# Mutating a helical minibinder against a cupin domain protein

The starting design is a 76-residue minibinder that lays its first and third helices across a largely hydrophobic β-sheet of its target, a cupin domain protein from Rhodobacterales. Every structure and binding effect described here is predicted by computation, not measured.

Target sequence: MYKTITKAVLALLLSSTLAFAHDGERPTEHKGVSVSDRNALELGAQIPAMEGFQVRIRTVTVEPGGIVAAHDHSTRPGAYFVVRGDGINEYRADGTKVLVPAGTAVLEGREVDHWIVNEGGEAVFFVFDIVPVE

Starting binder: QQQLSPGSRIALRALREFVEAFFDYSEGRLTLRELRRVIRRIERAARSRDLNAEERNFLNGMIRFLRALEEYVESQ

This is the structural model for those sequences.
């Protein structure tokens, strides 16, 4: 029998046309967030647009009640996959709120400006992004 | 244009396969068989003597990511 990966959860690509940082409180500091398994690769000159950039992959763990501080992806496109958790609340700068359950892969294009609040049990997600080399 | 090292070429090819698999999963198009095939290819690439430590560690991170995805899918 052929087993197919069934996607029951919508991956949301939200565009933020403007940074309306005026609405509500945007958390500025991480709370209950740890990062492990950090791996990075500097990208080579064969891809001119990637010169001076690195790709990173890492594990992010968010405690119950934890908060991933607000940030944008205008200079760091990426994605994350929720490995474990009861669902994390992703808040977007445009006022959108989405519950992101385990098994969800979320693309974080240049227009994404968001933060995350974990109101459930411990959440674990894998993240990759492309960022400038510091 | 500069030439990439053999290890860098391996790592970039693996990254492309990883990103494509992730994208396909996010759109509900990735089968378990396809996911396992990608994992096996990246695992084979991670054993190449052409990789430096940074490149090998990066491929291992991608494998860990894809294995977590595989485990989740198998549990559904």
């Amino acid at each position: 029998m052929y087993k197919t990966i069934t996607k029951a959860v919508l991956a949301l690509l939200l565009s933020s046309t403007l940074a309306f940082a005026h609405d509500g409180e945007r958390p500025t500091e991480h709370k209950g967030v740890s990062v492990s398994d950090r791996n990075a690769l500097e990208l080579g000159a064969q891809i001119p647009a990637m010169e001076g950039f690195q790709v990173r992959i890492r594990t992010v763990t968010v405690e119950p009640g934890g908060i991933v501080a607000a940030h944008d992806h205008s200079t760091r496109p990426g994605a994350y996959f929720v490995v474990r958790g009861d669902g994390i609340n992703e808040y977007r700068a445009d006022g959108t709120k989405v519950l992101v359950p385990a098994g969800t892969a979320v693309l974080e294009g240049r227009e994404v400006d968001h933060w995350i609040v974990n109101e459930g049990g411990e959440a674990v997600f894998f993240v990759f992004d492309i960022v400038p080399v510091e | 244009q500069q030439q990439l090292s053999p290890g860098s070429r391996i790592a970039l090819r693996a990254l492309r396969e990883f990103v494509e698999a992730f994208f396909d999963y996010s759109e509900g198009r990735l089968t378990l068989r396809e996911l396992r095939r990608v994992i096996r290819r990246i695992e084979r690439a991670a054993r190449s003597r052409d990789l430096n430590a940074e490149e090998r560690n990066f491929l291992n991170g991608m494998i860990r990511f894809l294995r977590a995805l595989e485990e989740y899918v198998e549990s559904q």

In helix 1, Leu12 and Leu15 meet target Ile47 and Val55, while Phe18, Val19 and Phe22 gather around target Phe128. In helix 3, Phe58, Met62 and Phe65 share target Ile57, and Leu69 and Tyr72 rest on target Phe81. Each mutant is built from and compared with the parent sequence, the best design so far.

## Leu69Trp

Leu69Trp is predicted to be deleterious. The leucine lies against target Phe81, but the mutant has no reliable docked position. The two-ring indole may be too bulky here.

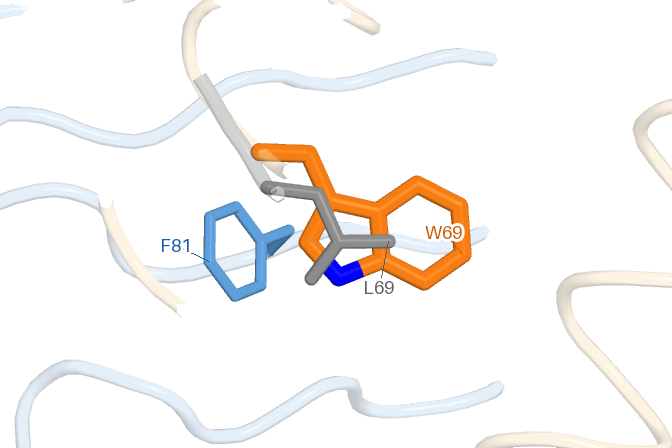
Leu69Trp overlaid on the parent pose by target Phe81, with the old side chain gray, the new one orange and target residues blue. Dashes in these pictures mark polar contacts in a single prediction; the text follows the consensus of the predictions, so the two can differ.

## Tyr72Leu

Tyr72Leu gives a poorer predicted binder that cannot be placed with confidence. Tyrosine covers target Phe81, Ala102 and Gly103 and hydrogen-bonds to the Ala102 backbone. Leucine offers neither ring nor hydroxyl, and either loss could matter.

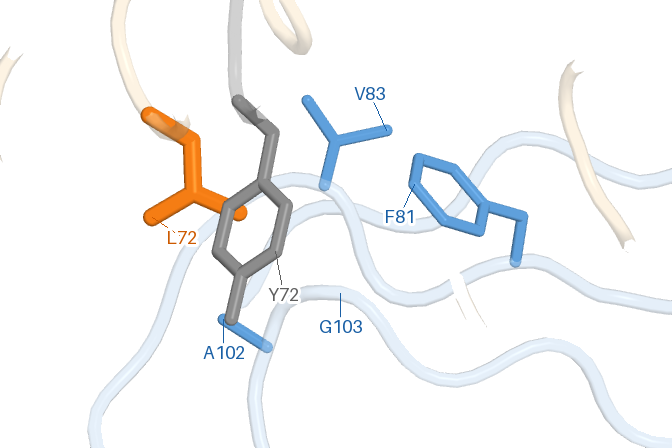
Tyr72Leu with target Phe81, Val83, Ala102 and Gly103.

## Met62Phe

Computed binding goes down with Met62Phe. The flexible methionine touches target Ile57, whereas the mutant's placement is uncertain, perhaps because a rigid ring fits that space poorly.

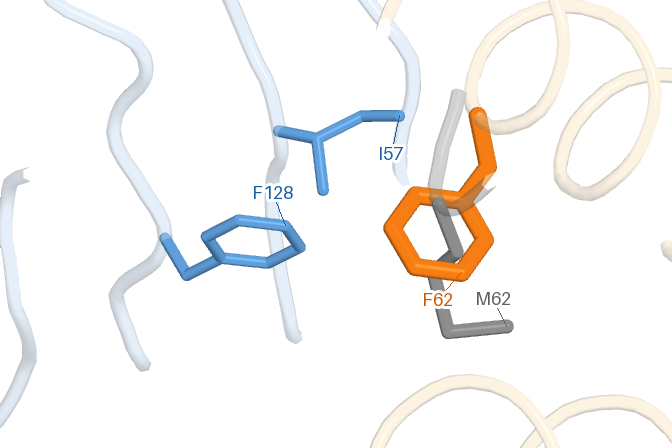
Met62Phe with target Ile57 and Phe128.

## Glu55Gln

Glu55Gln is predicted to improve binding and joins the parent sequence. This helix 3 glutamate only grazes target Leu41; glutamine also brushes target Gln46. Removing a negative charge near target Glu42 may help, though such light contacts leave the cause open.

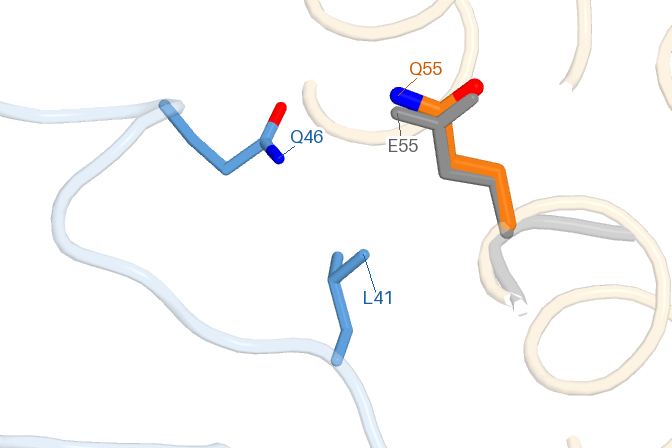
Glu55Gln with target Leu41 and Gln46.

## Glu54Gln and Phe65Met

Together, Glu54Gln and Phe65Met are predicted to impair binding severely. In the parent, Glu54 touches target Leu41 and hydrogen-bonds to the target Glu42 backbone, while Phe65 meets target Phe81 and Phe126. No dependable complex emerges, and the two effects cannot be separated.

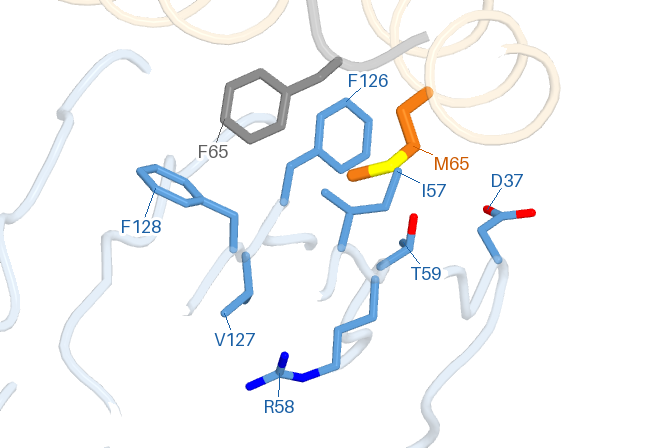
Phe65Met with target Asp37, Ile57, Phe126 and their neighbors.

## Leu69Phe

Leu69Phe makes a much better predicted binder and is carried forward. Like leucine, the ring contacts target Phe81, plausibly with better aromatic packing. Helix 1 contacts shift too: binder Phe22 leaves target Ala79, Tyr80 and Ala105 for Phe81 and Phe126, and binder Phe23 picks up target Ala79.

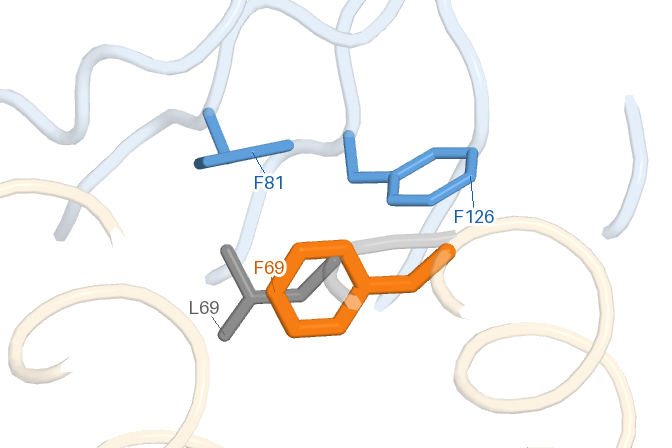
Leu69Phe with target Phe81 and Phe126.

## Phe23Leu and Gln55Tyr

With Phe23Leu and Gln55Tyr, computed binding drops sharply and the docking becomes uncertain. The parent's Phe23 spans target Ala79, Ala105, Val106 and Leu107, and its Gln55 now hydrogen-bonds to target Gln46. Disturbing either could be costly.

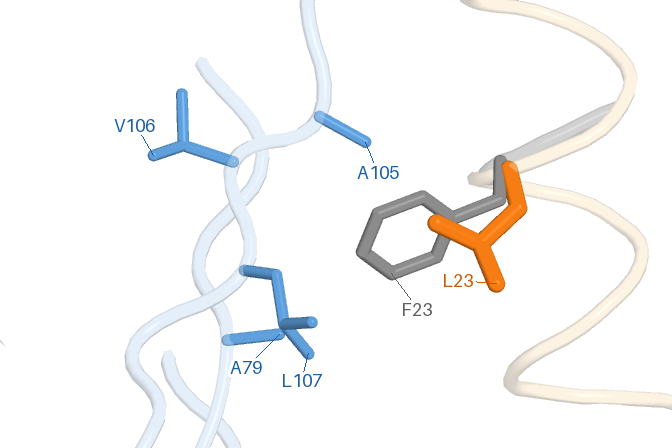
Phe23Leu overlaid on the parent pose, with target Ala79, Ala105, Val106 and Leu107.

## Phe23Leu

Phe23Leu alone is predicted to be strongly deleterious, so it does harm without Gln55Tyr. Leucine retains only target Leu107, suggesting that hydrophobicity is not enough and this patch needs a ring's breadth.

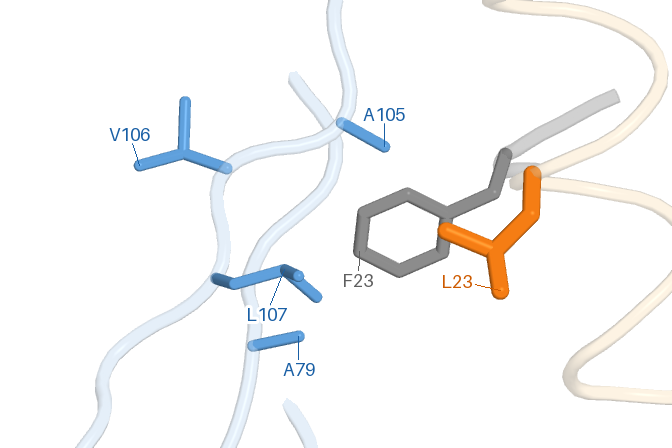
Phe23Leu with target Ala79, Ala105, Val106 and Leu107.

## Leu12Glu

Leu12Glu yields a far poorer predicted binder. Leucine nestles against target Gln46 and Ile47, while glutamate holds no lasting contact. A carboxylate probably prefers water to this partly nonpolar surface.

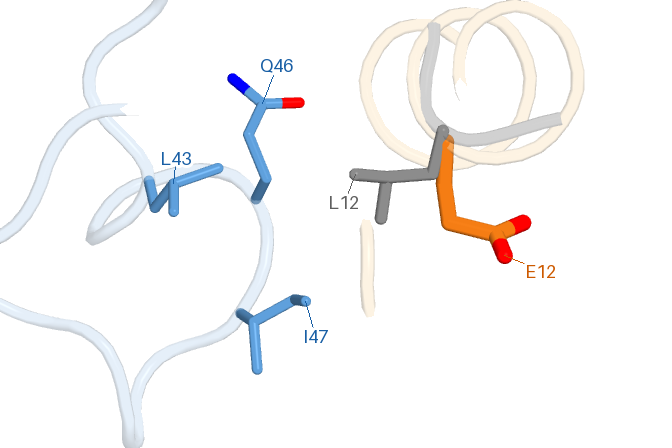
Leu12Glu with target Leu43, Gln46 and Ile47.

## Ser26Ala

Ser26Ala is predicted to impair binding greatly. This helix 1 serine fits against target Thr104 and Ala105 and hydrogen-bonds to the latter's backbone. The mutant lacks a convincing bound arrangement, and since alanine removes only the hydroxyl, that bond is probably an anchor.

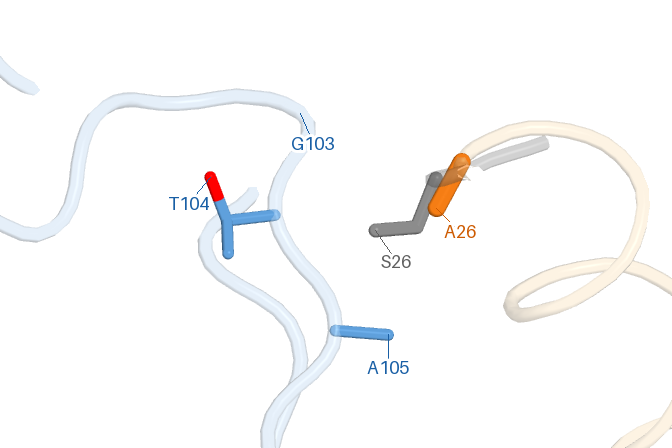
Ser26Ala with target Gly103, Thr104 and Ala105.

## Arg64Lys and Phe65Met

The pair Arg64Lys and Phe65Met is predicted to be beneficial, and both enter the parent sequence. Arginine only skims target Asn39, whereas lysine forms a salt bridge with target Asp37. Methionine keeps the ring's contacts with target Ile57 and Phe126 but gives up Asp37 and Arg58. It may make room for the lysine, although neither mutation can be credited alone.

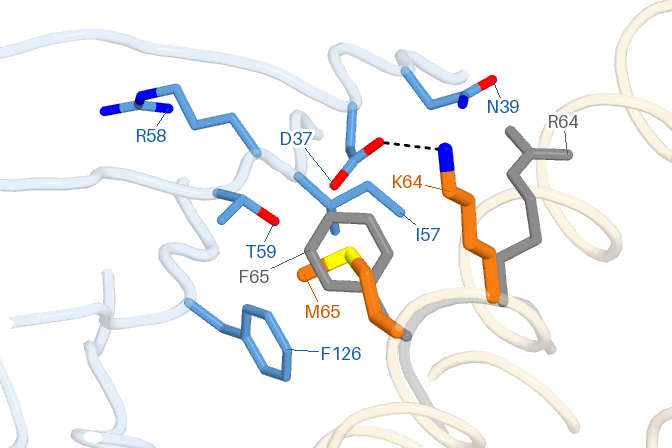
Arg64Lys and Phe65Met with target residues including Asp37, Asn39, Ile57 and Phe126.

## Phe69Tyr

Phe69Tyr is predicted to be neutral, so phenylalanine stays. Tyrosine trades target Phe81 for Val83 and hydrogen-bonds to the target Gly103 backbone. Binder Tyr72 loses its own bond to that residue, so gain and loss may cancel.

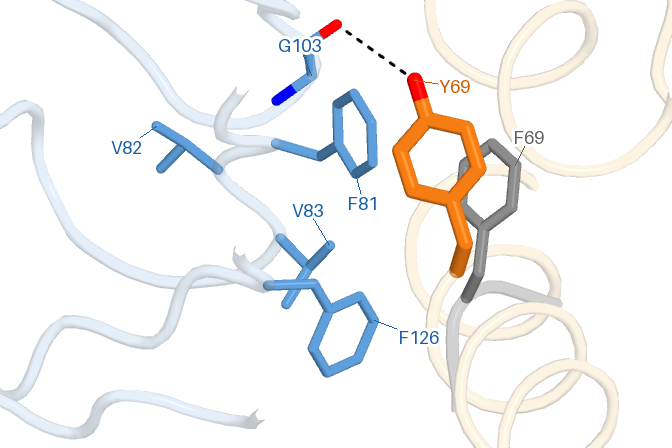
Phe69Tyr with target Phe81, Val82, Val83, Gly103 and Phe126.

## Leu15Pro and Phe58Leu

Computed binding falls steeply with Leu15Pro and Phe58Leu. Both positions lose target Val55, and position 58 also loses target Ala40. Proline, which cannot donate a backbone hydrogen bond, may additionally distort helix 1, but each mutation's share is unknown.

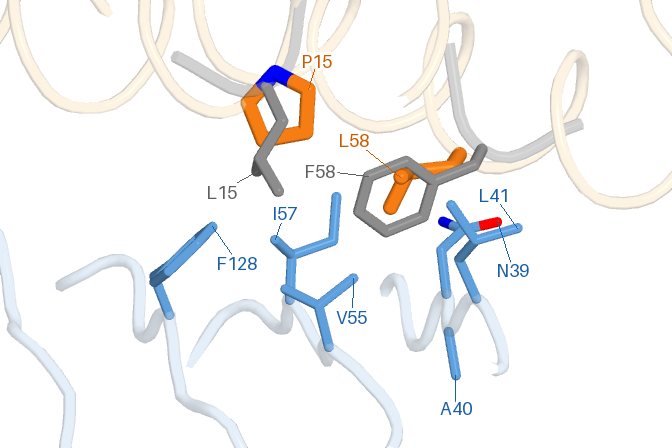
Leu15Pro and Phe58Leu with target residues including Ala40, Val55, Ile57 and Phe128.

## Ser8Leu

Ser8Leu produces a much poorer predicted binder. Early in helix 1, serine hydrogen-bonds to target Gln46. Leucine touches target Leu41 and Gln46 without that bond, and binder Leu12 loses its packing, as though the larger neighbor pushes it away.

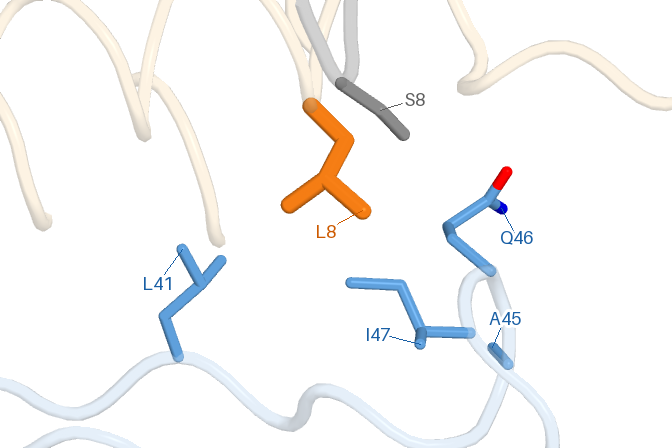
Ser8Leu with target Leu41, Ala45, Gln46 and Ile47.

## Phe58Met

Phe58Met leaves computed binding about level and is not kept. Methionine reaches the same target residues, Asn39, Ala40, Leu41, Val55 and Ile57, suggesting that nonpolar coverage matters more here than aromaticity.

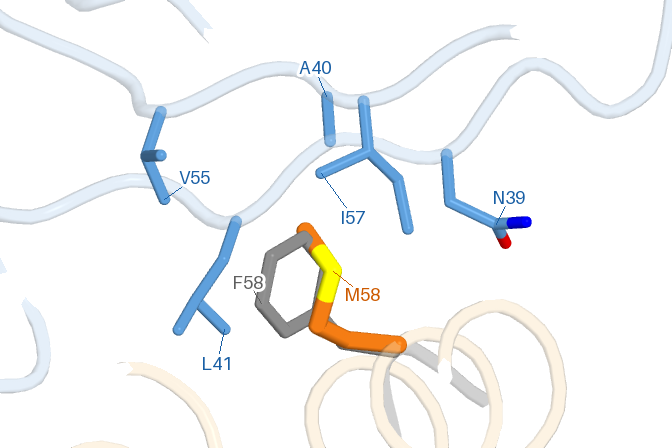
Phe58Met with target Asn39, Ala40, Leu41, Val55 and Ile57.

## Phe23Asn

Phe23Asn is predicted to be highly deleterious. Of the patch the ring covers, asparagine only brushes target Ala105. As with leucine, shorter reach is a likely cause, here compounded by polarity.

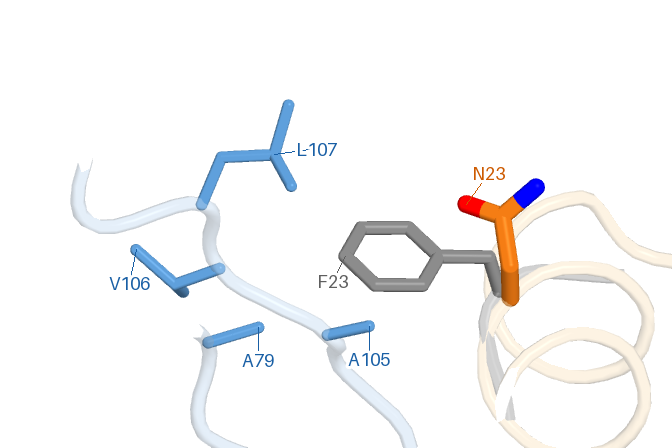
Phe23Asn with target Ala79, Ala105, Val106 and Leu107.

## Tyr25Phe and Phe58Met

Combining Tyr25Phe with Phe58Met sends computed binding far down. Since Phe58Met alone is neutral, suspicion falls on removing the Tyr25 hydroxyl in helix 1, or on the combination. The contacts do not explain it: either ring meets target Phe81 and Gly103, and position 58 keeps its partners.

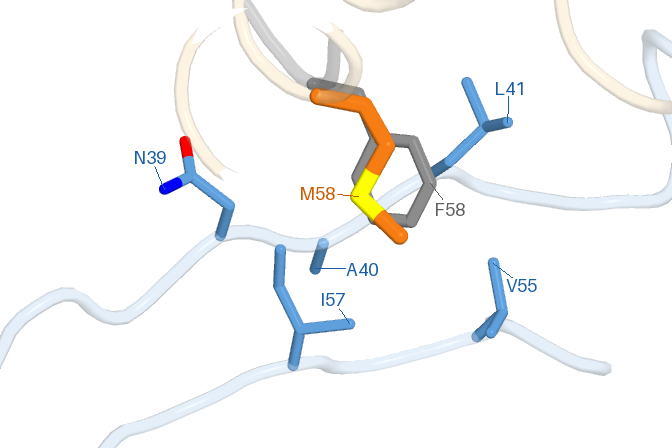
Phe58Met with target Asn39, Ala40, Leu41, Val55 and Ile57.

## Ser26Tyr and Phe58Ala

The Ser26Tyr and Phe58Ala mutant is a far poorer predicted binder, with no trustworthy placement. Tyrosine may crowd the spot where serine bonds to target Ala105, while alanine is probably too short to cover target Leu41, Val55 and Ile57. Either might suffice.

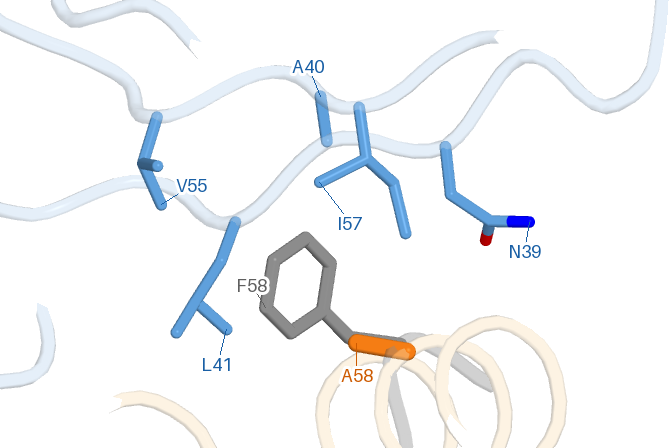
Phe58Ala overlaid on the parent pose, with target Asn39, Ala40, Leu41, Val55 and Ile57.

## Leu12Ile and Phe22Ile

Leu12Ile with Phe22Ile is predicted to impair binding. Position 12 still meets target Gln46 and Ile47, and position 22 target Phe81 and Phe126. Nearby, binder Leu15 loses target Phe128, and binder Phe18 moves from target Ile57 to Phe128. The β-branched side chains may unsettle helix 1, but neither is tested alone.

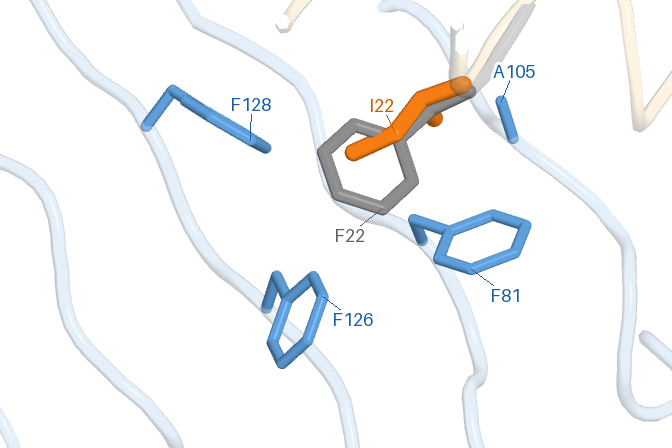
Phe22Ile with target Phe81, Ala105, Phe126 and Phe128.

## The final design

The best design carries Glu55Gln, Arg64Lys, Phe65Met and Leu69Phe, and is a far better predicted binder than the start, with a confidently modelled interface.

Final binder: QQQLSPGSRIALRALREFVEAFFDYSEGRLTLRELRRVIRRIERAARSRDLNAEQRNFLNGMIKMLRAFEEYVESQ

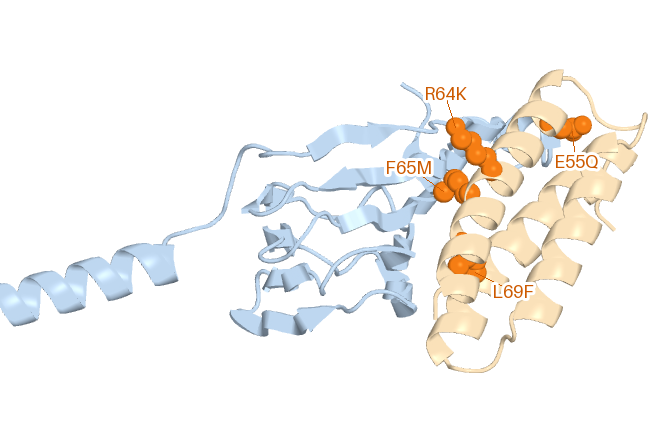
The final complex, with the target pale blue, the binder pale orange and side chains that differ from the start as orange spheres.

## What this target wants from a binder

The predictions favor broad hydrophobic coverage of the sheet. That means phenylalanine at binder position 23, phenylalanine or tyrosine at 69, phenylalanine or methionine at 58, and leucine at 12. They also favor retaining Met62 and Tyr72 and, on less direct evidence, Tyr25.

Around that core, they favor well-placed polar groups: Ser8 and Gln55 toward target Gln46, Ser26 toward the target Ala105 backbone, and Lys64, accompanied by Met65, toward target Asp37.

They disfavor smaller side chains at 23, negative charge at 12, tryptophan at 69, phenylalanine at 62 and nonpolar replacements for either of those serines. Proline at 15 and isoleucines at 12 and 22 also warrant caution, though that evidence comes only from double mutants.